# A nanobody against a four-helix bundle protein

The target was a four-helix bundle protein from Bacteroidota: MSGKIERFEDLTCWQSARDLVKLVFIHSRQGELSHDWDMRSQLKRAALSSQNNIAEGFCRYYKNEFIRFLDIAQSSVGEIQSMCYNLEDLDYLPVEAIEEIRSKATETRSRTLGLIRYLSTGRKTSENNPNA

The starting binder was a single-domain antibody (VHH): EVQLVESGGGVVQPGGSLRLSCVASRISVSTNTMAWYRQTPGNQRDWLATIREDGIIRYADSVKGRFTVSRDNAKNTVYLQMNSLRPEDTALYYCRDITLDYWGQGTLVTVSS

Backbone model:
């Protein structure tokens, strides 16, 4: 959805994070990764954190809180990017599967950082909701 | 709408070469991870090669040393150079944007004597 933003589902960074969650969960059931409970858990937690922090931030009343949650979300995606090196080093997934996760993580982080930049250039960080 | 259009398939003798092209529209091949796959009848699509937005390239073991991926950003095109072709390389070859999960229609390569 590239038009009017009325709900967190309209955000392309949220849409990308949702896709990232799906990829992480699907691939966690495969290969040697499926046998490493700790790595699976950390990947899933980071993916869900990214999606949920975008949604939670959008639901906050103040723009500076939205930016704060977006920063948490993009950091959580960074954890996934980091763990992709471990997946490769340990041969935990086929190269194609790792690239699916890595490229979606890169897109998600890029879109989230872009939204942070957009929000930061529009108003001061201390601005409150006009109706509050 | 996003389109990926493969071309360059055909019939070639064993040991021969072909160069496949994938022209993209409505997306940029320079910002996304692009890949080549192939499919024989009754089988799943097999991954062959990936070219990342940062230029890192990976190959499946079955084609390493024989196939080369490249990209021309000005033409928004990804290439697959296939050398030393064998009958087992006969397949329908697909281009994919892995990042956004778009597929081309495929181009047929037949390697036979």
């Amino acid at each position: 959805m590239s038009g009017k933003i009325e709900r967190f589902e309209d955000l392309t960074c949220w849409q990308s994070a949702r896709d990232l969650v799906k990829l992480v969960f699907i691939h966690s059931r495969q290969g040697e990764l499926s046998h490493d409970w700790d790595m699976r858990s950390q990947l899933k937690r980071a993916a869900l954190s990214s999606q949920n922090n975008i949604a939670e931030g959008f639901c906050r009343y103040y723009k500076n809180e939205f930016i704060r949650f977006l920063d948490i979300a993009q950091s959580s995606v960074g954890e996934i990017q980091s763990m992709c090196y471990n997946l490769e080093d340990l041969d935990y997934l086929p190269v194609e599967a790792i690239e699916e996760i890595r490229s979606k993580a890169t897109e998600t982080r890029s879109r989230t950082l872009g939204l942070i930049r957009y929000l930061s250039t529009g108003r001061k960080t201390s601005e409150n909701n006009p109706n509050a | 709408e996003v389109q990926l259009v493969e071309s360059g398939g055909g019939v070639v003798q064993p040991g021969g070469s072909l160069r496949l092209s994938c022209v993209a529209s409505r997306i940029s091949v320079s910002t996304n991870t692009m890949a080549w796959y192939r499919q024989t009848p009754g089988n799943q699509r097999d991954w062959l090669a990936t070219i990342r937005e940062d230029g890192i390239i990976r190959y499946a073991d079955s084609v390493k040393g024989r196939f080369t991926v490249s990209r021309d950003n000005a033409k928004n095109t990804v290439y697959l150079q296939m050398n030393s072709l064998r009958p087992e390389d006969t397949a329908l070859y697909y281009c994919r944007d892995i990042t956004l999960d778009y597929w081309g229609q495929g181009t047929l390569v037949t390697v036979s004597s």

The site was a helical, glutamate-rich surface running from target E88 to R111, with basic residues at R102, K104 and R111. All structures and binding effects described here were computed, not measured. Residues are numbered sequentially along each chain rather than by an antibody scheme. Each step made substitutions in the parent sequence, meaning the best binder found up to that point.

## The flanks and center of the site

The first step changed R to Y at position 58 in CDR2, where arginine formed a salt bridge with target E88 and rested against V95. One would expect this variant to bind far more weakly than the parent sequence. No reliable binding pose emerged. Tyrosine removed a charge, and its rigid ring may also have fitted poorly.

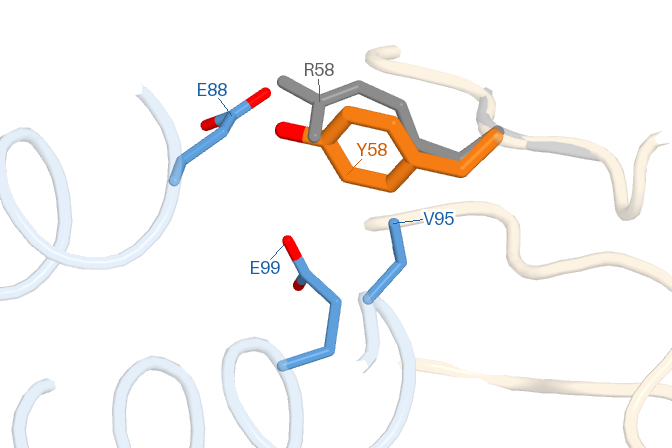
R to Y at position 58, overlaid on the parent pose near target E88, V95 and E99, with the old side chain gray, the new one orange and target residues blue. The close-ups each come from a single predicted structure, whose polar contacts are dashed; the text follows the consensus of the predictions, so the two can differ.

In CDR3, T99 lay against target S103 and E107 and made a backbone hydrogen bond to K104. Modeling T to H at position 99 appeared to impair binding severely. The variant could not be placed with confidence, perhaps because an imidazole ring was too large so close to the helix.

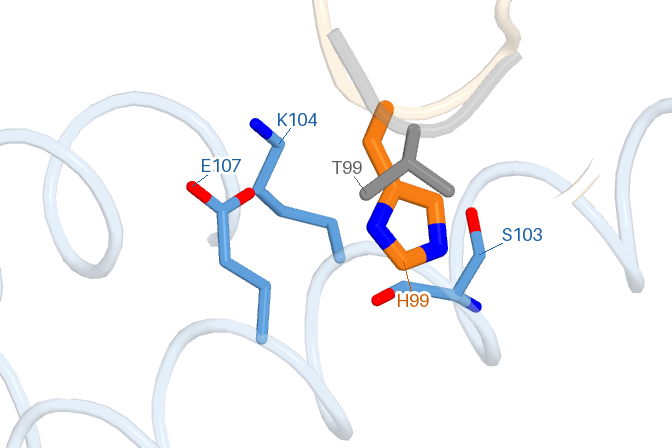
T to H at position 99, overlaid on the parent pose near target S103, K104 and E107.

The next step combined T to L at position 33 in CDR1 with I to Y at position 98 in CDR3. The threonine hydrogen-bonded to target R102, and the isoleucine touched target E100. According to the structural model, the pair greatly decreased binding and left no dependable pose. Either the lost hydroxyl or the added bulk could have been responsible.

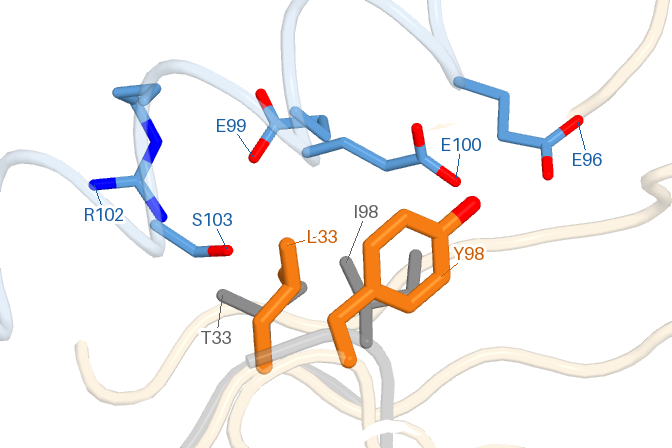
T to L at position 33 and I to Y at position 98, overlaid on the parent pose near target E96, E99, E100, R102 and S103.

Then came T to P at position 99, again replacing the threonine beside target S103, K104 and E107. Predicted affinity improved greatly, and this became the parent sequence. Proline kept the S103 contact and the backbone bond to K104, though not the E107 contact. Binder T33 gained packing and a hydrogen bond with target E99, which binder E53 also approached. Proline restricts backbone rotation and may have held CDR3 in a favorable shape.

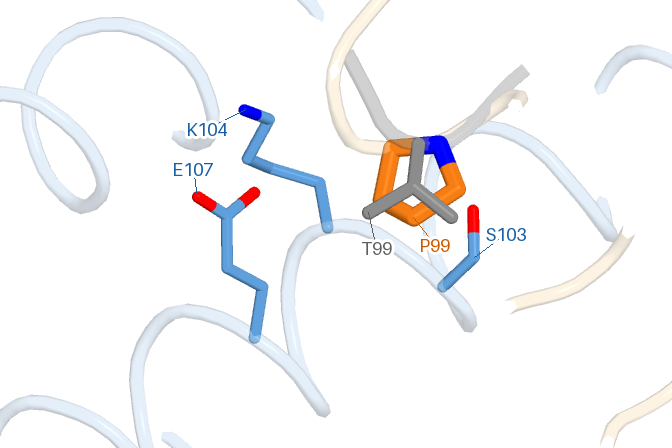
T to P at position 99, with target S103, K104 and E107.

## CDR2 and the neighboring CDR3 loop

Binder T50 in CDR2 had no steady contact with the target. Applied to the parent sequence, T to N at position 50 favored binding in the model and was carried forward. Asparagine only grazed target E99. Its amide could offer a hydrogen bond to a carboxylate, but so light a contact did not clearly explain the gain.

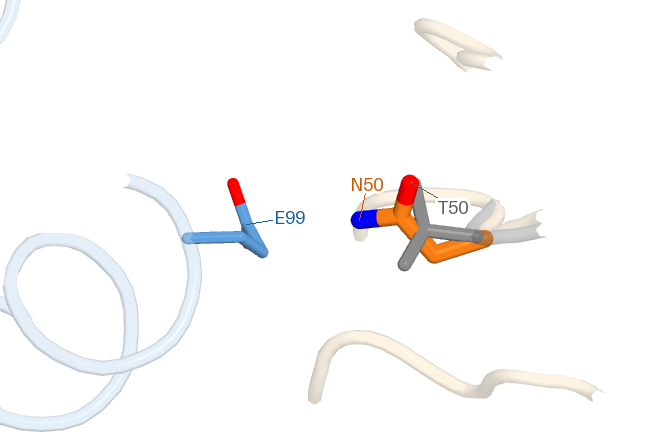
T to N at position 50, with target E99.

Binder E53, also in CDR2, formed a salt bridge with target R102 while lying near the like-charged E99. With E to D at position 53, one would expect weaker binding. Aspartate kept both relationships, and binder I98 gained contact with target E99, so the contacts did not account for the loss. The shorter side chain may have made the bridge less favorable.

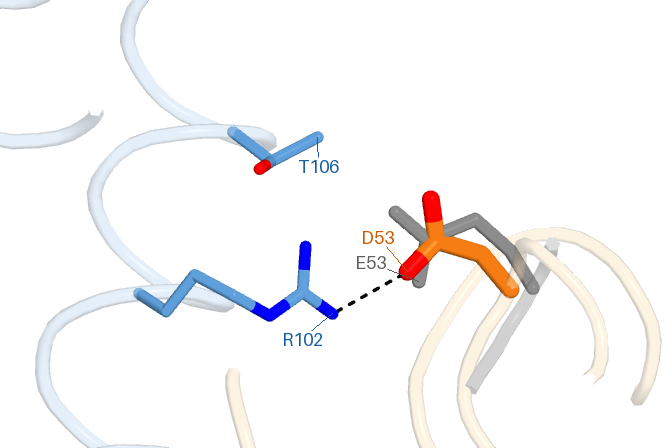
E to D at position 53, with target R102 and T106.

In CDR3, L100 only brushed target E107 and R111. When L to Y at position 100 was modeled, it appeared to impair binding severely. Yet tyrosine lay against E107 and hydrogen-bonded to R111. These added contacts evidently came at some cost, possibly that of accommodating a rigid ring.

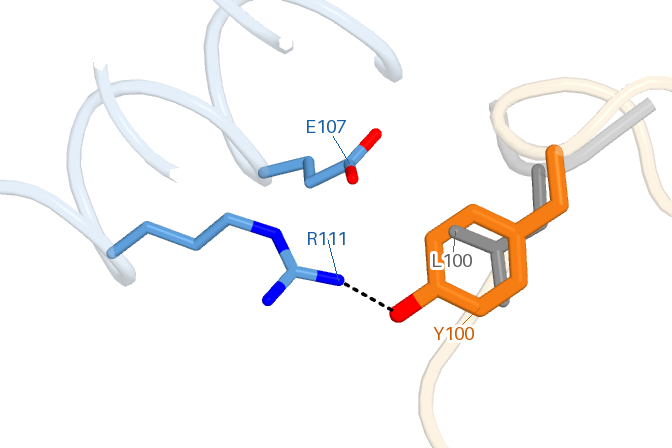
L to Y at position 100, with target E107 and R111.

Two CDR2 substitutions followed, R to L at position 52 and R to Y at position 58. R52 lay across target E99 and R102, despite sharing the latter's charge, while R58 met target E88 and V95. According to the model, binding decreased sharply, and no credible pose was found. Y58 had already done as much alone, so little could be learned about L52.

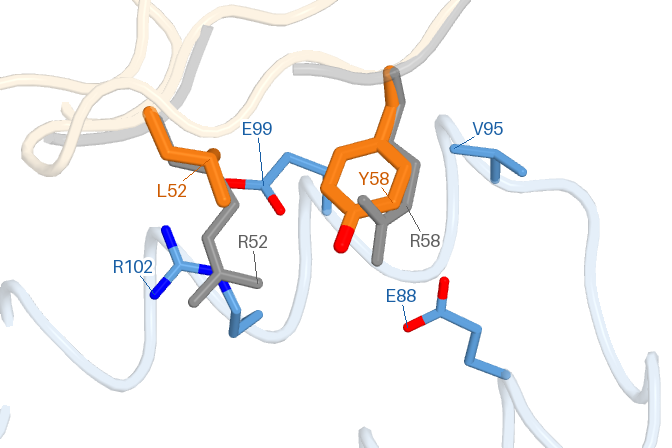
R to L at position 52 and R to Y at position 58, overlaid on the parent pose near target E88, V95, E99 and R102.

The substitution P to T at position 99 restored the original residue where proline touched target S103 and bonded to K104. Predicted affinity was reduced. Threonine kept those contacts and added E107, but binder T33 lost its hold on target E99. This mirrored the earlier exchange and suggested that proline influenced how the rest of the binder sat.

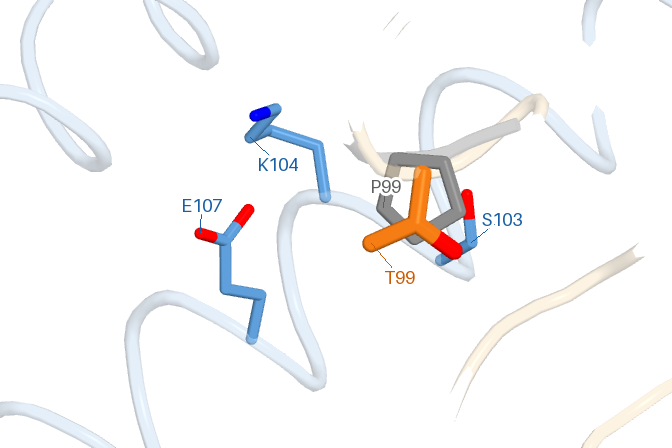
P to T at position 99, with target S103, K104 and E107.

Next, E to P at position 53 accompanied P to T at position 99, replacing the partners of target R102 and of S103 and K104, respectively. In the model, the combination strongly disfavored binding and gave no trustworthy pose. Since T99 alone had cost less, P53 probably added harm by removing the salt bridge or distorting CDR2.

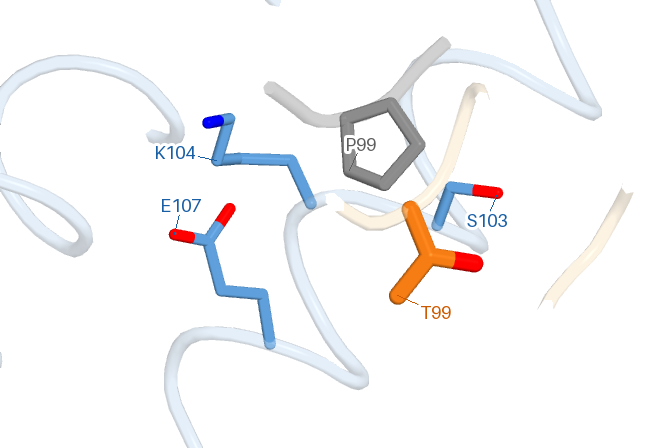
P to T at position 99, with target S103, K104 and E107.

## Around the target's glutamates

One step joined I to M at position 98 with L to R at position 100. The isoleucine touched target E100, and the leucine barely reached target E107 and R111. One would expect this variant to bind more tightly, and it became the parent sequence. Methionine spanned target E99 and E100, while arginine formed a salt bridge with E107 despite the nearby R111. Target E99 gained a hydrogen bond from binder N50 and a salt bridge with R52, while losing packing against R52 and its contacts with T33. Flexible side chains may have suited this charged surface, but neither substitution could be credited separately.

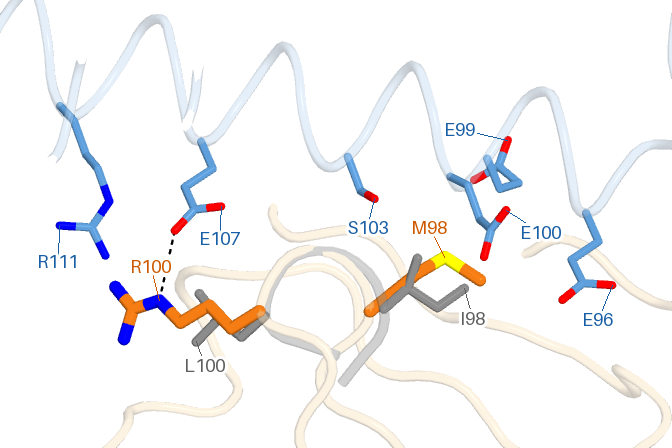
I to M at position 98 and L to R at position 100, with target E96, E99, E100, S103, E107 and R111.

Binder R52 now paired with target E99 and lay against R102. Modeling R to K at position 52 appeared to impair binding severely. Lysine stayed against R102 but lost the salt bridge, and binder R58 came close to the like-charged R102. Positive charge alone seemed insufficient without arginine's reach and broad guanidinium group.

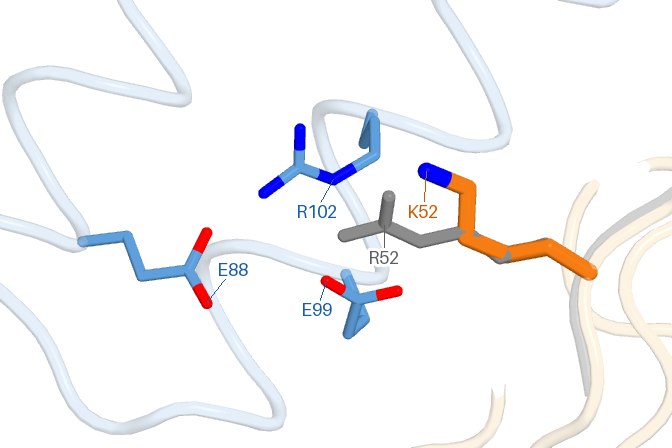
R to K at position 52, with target E88, E99 and R102.

The following step paired T to I at position 31, a CDR1 site without steady contact, with R to Q at position 100, the partner of target E107. According to the model, binding was about the same, and the parent sequence was kept. I31 made no lasting contact, while Q100 hydrogen-bonded to target R111. That bond and the removal of charge repulsion may have offset the lost salt bridge.

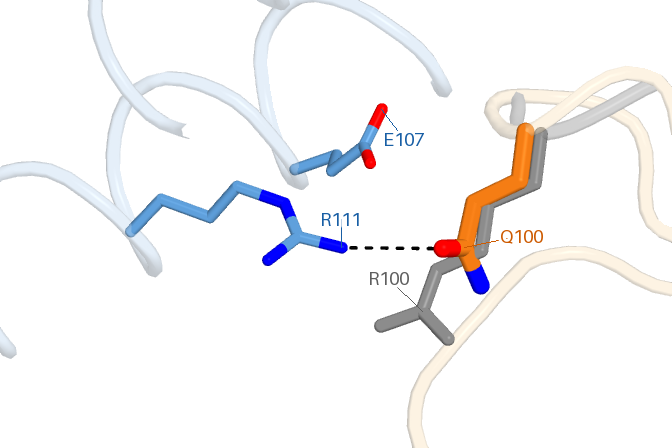
R to Q at position 100, with target E107 and R111.

## The rim and the charged contacts

Binder I57 in CDR2 made no steady contact with the target. After I to T at position 57, predicted affinity was essentially unchanged, and the substitution was not retained. Threonine also stayed clear of the target, which probably explained the indifference.

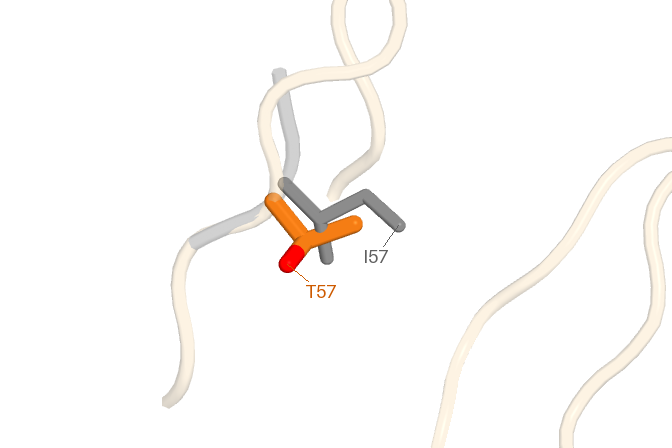
I to T at position 57, with no target residue close enough to draw.

R to S at position 52 was then combined with R to S at position 96 in CDR3. These arginines formed salt bridges with target E99 and E100, respectively. The pair strongly disfavored modeled binding, and no reliable pose remained. Short, neutral serines presumably could not replace the bridges, although the two losses could not be separated.

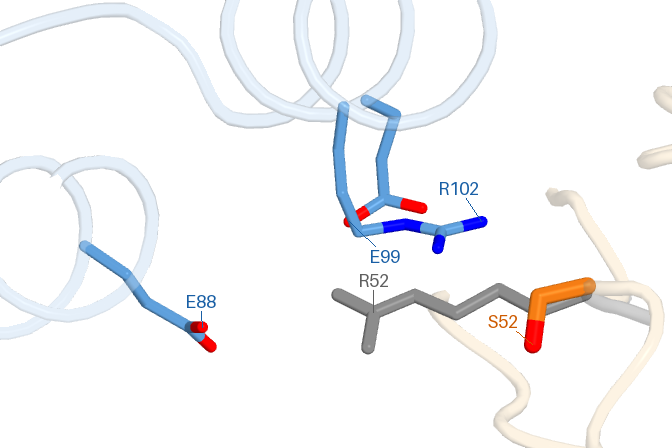
R to S at position 52, overlaid on the parent pose near target E88, E99 and R102.

Another step made R to V at position 58 and P to G at position 99. The arginine contacted target E88, V95 and E99, and the proline contacted target S103, K104 and E107. One would expect about equally tight binding, so the parent sequence stood. Valine only skimmed V95 and E99, and glycine kept just the backbone bond to K104. Binder N32, however, gained contacts with target S103 and T106, including a hydrogen bond to the S103 backbone, which may have compensated. The E88 bridge was thus dispensable here, suggesting that bulk had contributed to the result with Y58.

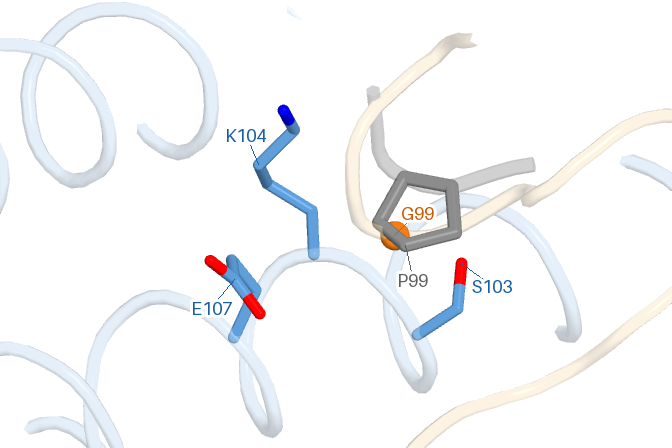
P to G at position 99, with target S103, K104 and E107.

In the parent sequence, N32 in CDR1 had no steady target contact. Modeling N to S at position 32 appeared to leave binding unaffected, and it was not carried forward. Serine likewise found no partner, consistent with a position outside this interface.

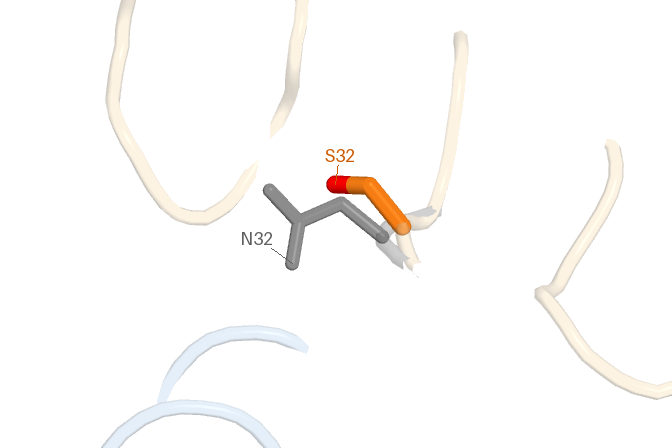
N to S at position 32, with no target residue close enough to draw.

The substitution R to E at position 100 reversed the charge of the residue that paired with target E107 and lay near R111. According to the model, it decreased binding. Glutamate formed a salt bridge with R111 but pressed against the like-charged E107. Given the tolerance of glutamine, that repulsion probably mattered more than the loss of the original bridge.

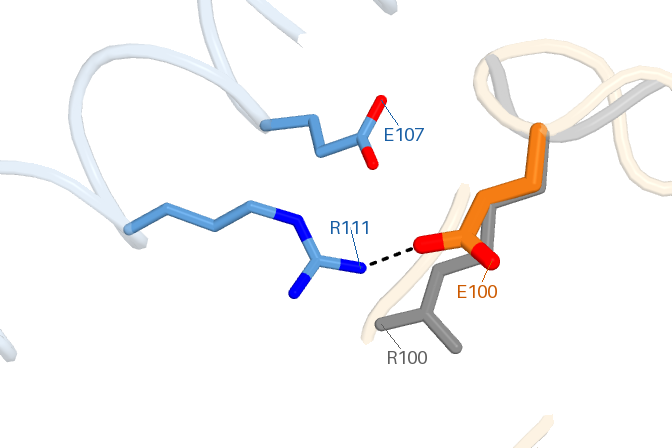
R to E at position 100, with target E107 and R111.

## The complex as a whole

The best design carried N50, M98, P99 and R100. Its interface was modeled with confidence, and it was predicted to bind far better than the starting nanobody.

Its sequence was: EVQLVESGGGVVQPGGSLRLSCVASRISVSTNTMAWYRQTPGNQRDWLANIREDGIIRYADSVKGRFTVSRDNAKNTVYLQMNSLRPEDTALYYCRDMPRDYWGQGTLVTVSS

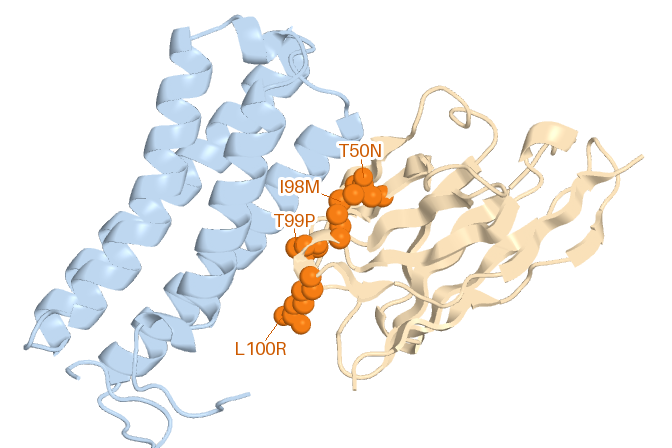
The whole final complex, with the target pale blue, the binder pale orange and side chains that differ from the start as orange spheres.

The predictions favored a binder that met the target's glutamates with arginines and polar groups. Binder R52 and N50 engaged target E99, R96 paired with target E100, and R58 reached target E88. Opposite target R102, the preferred design kept E53 and T33. Framework Y37 and W47, never varied, covered the patch at target V95 and E96.

In CDR3, the models favored proline at position 99, with its backbone bond to target K104, and flexible M98 together with R100. Glutamine at position 100 and the pairing of V58 with G99 appeared tolerable, while positions 31, 32 and 57 seemed to matter little. The predictions argued against rings as large as tyrosine at positions 58 and 100 or histidine at 99, a negative charge at 100, and even conservative replacements of R52 or E53.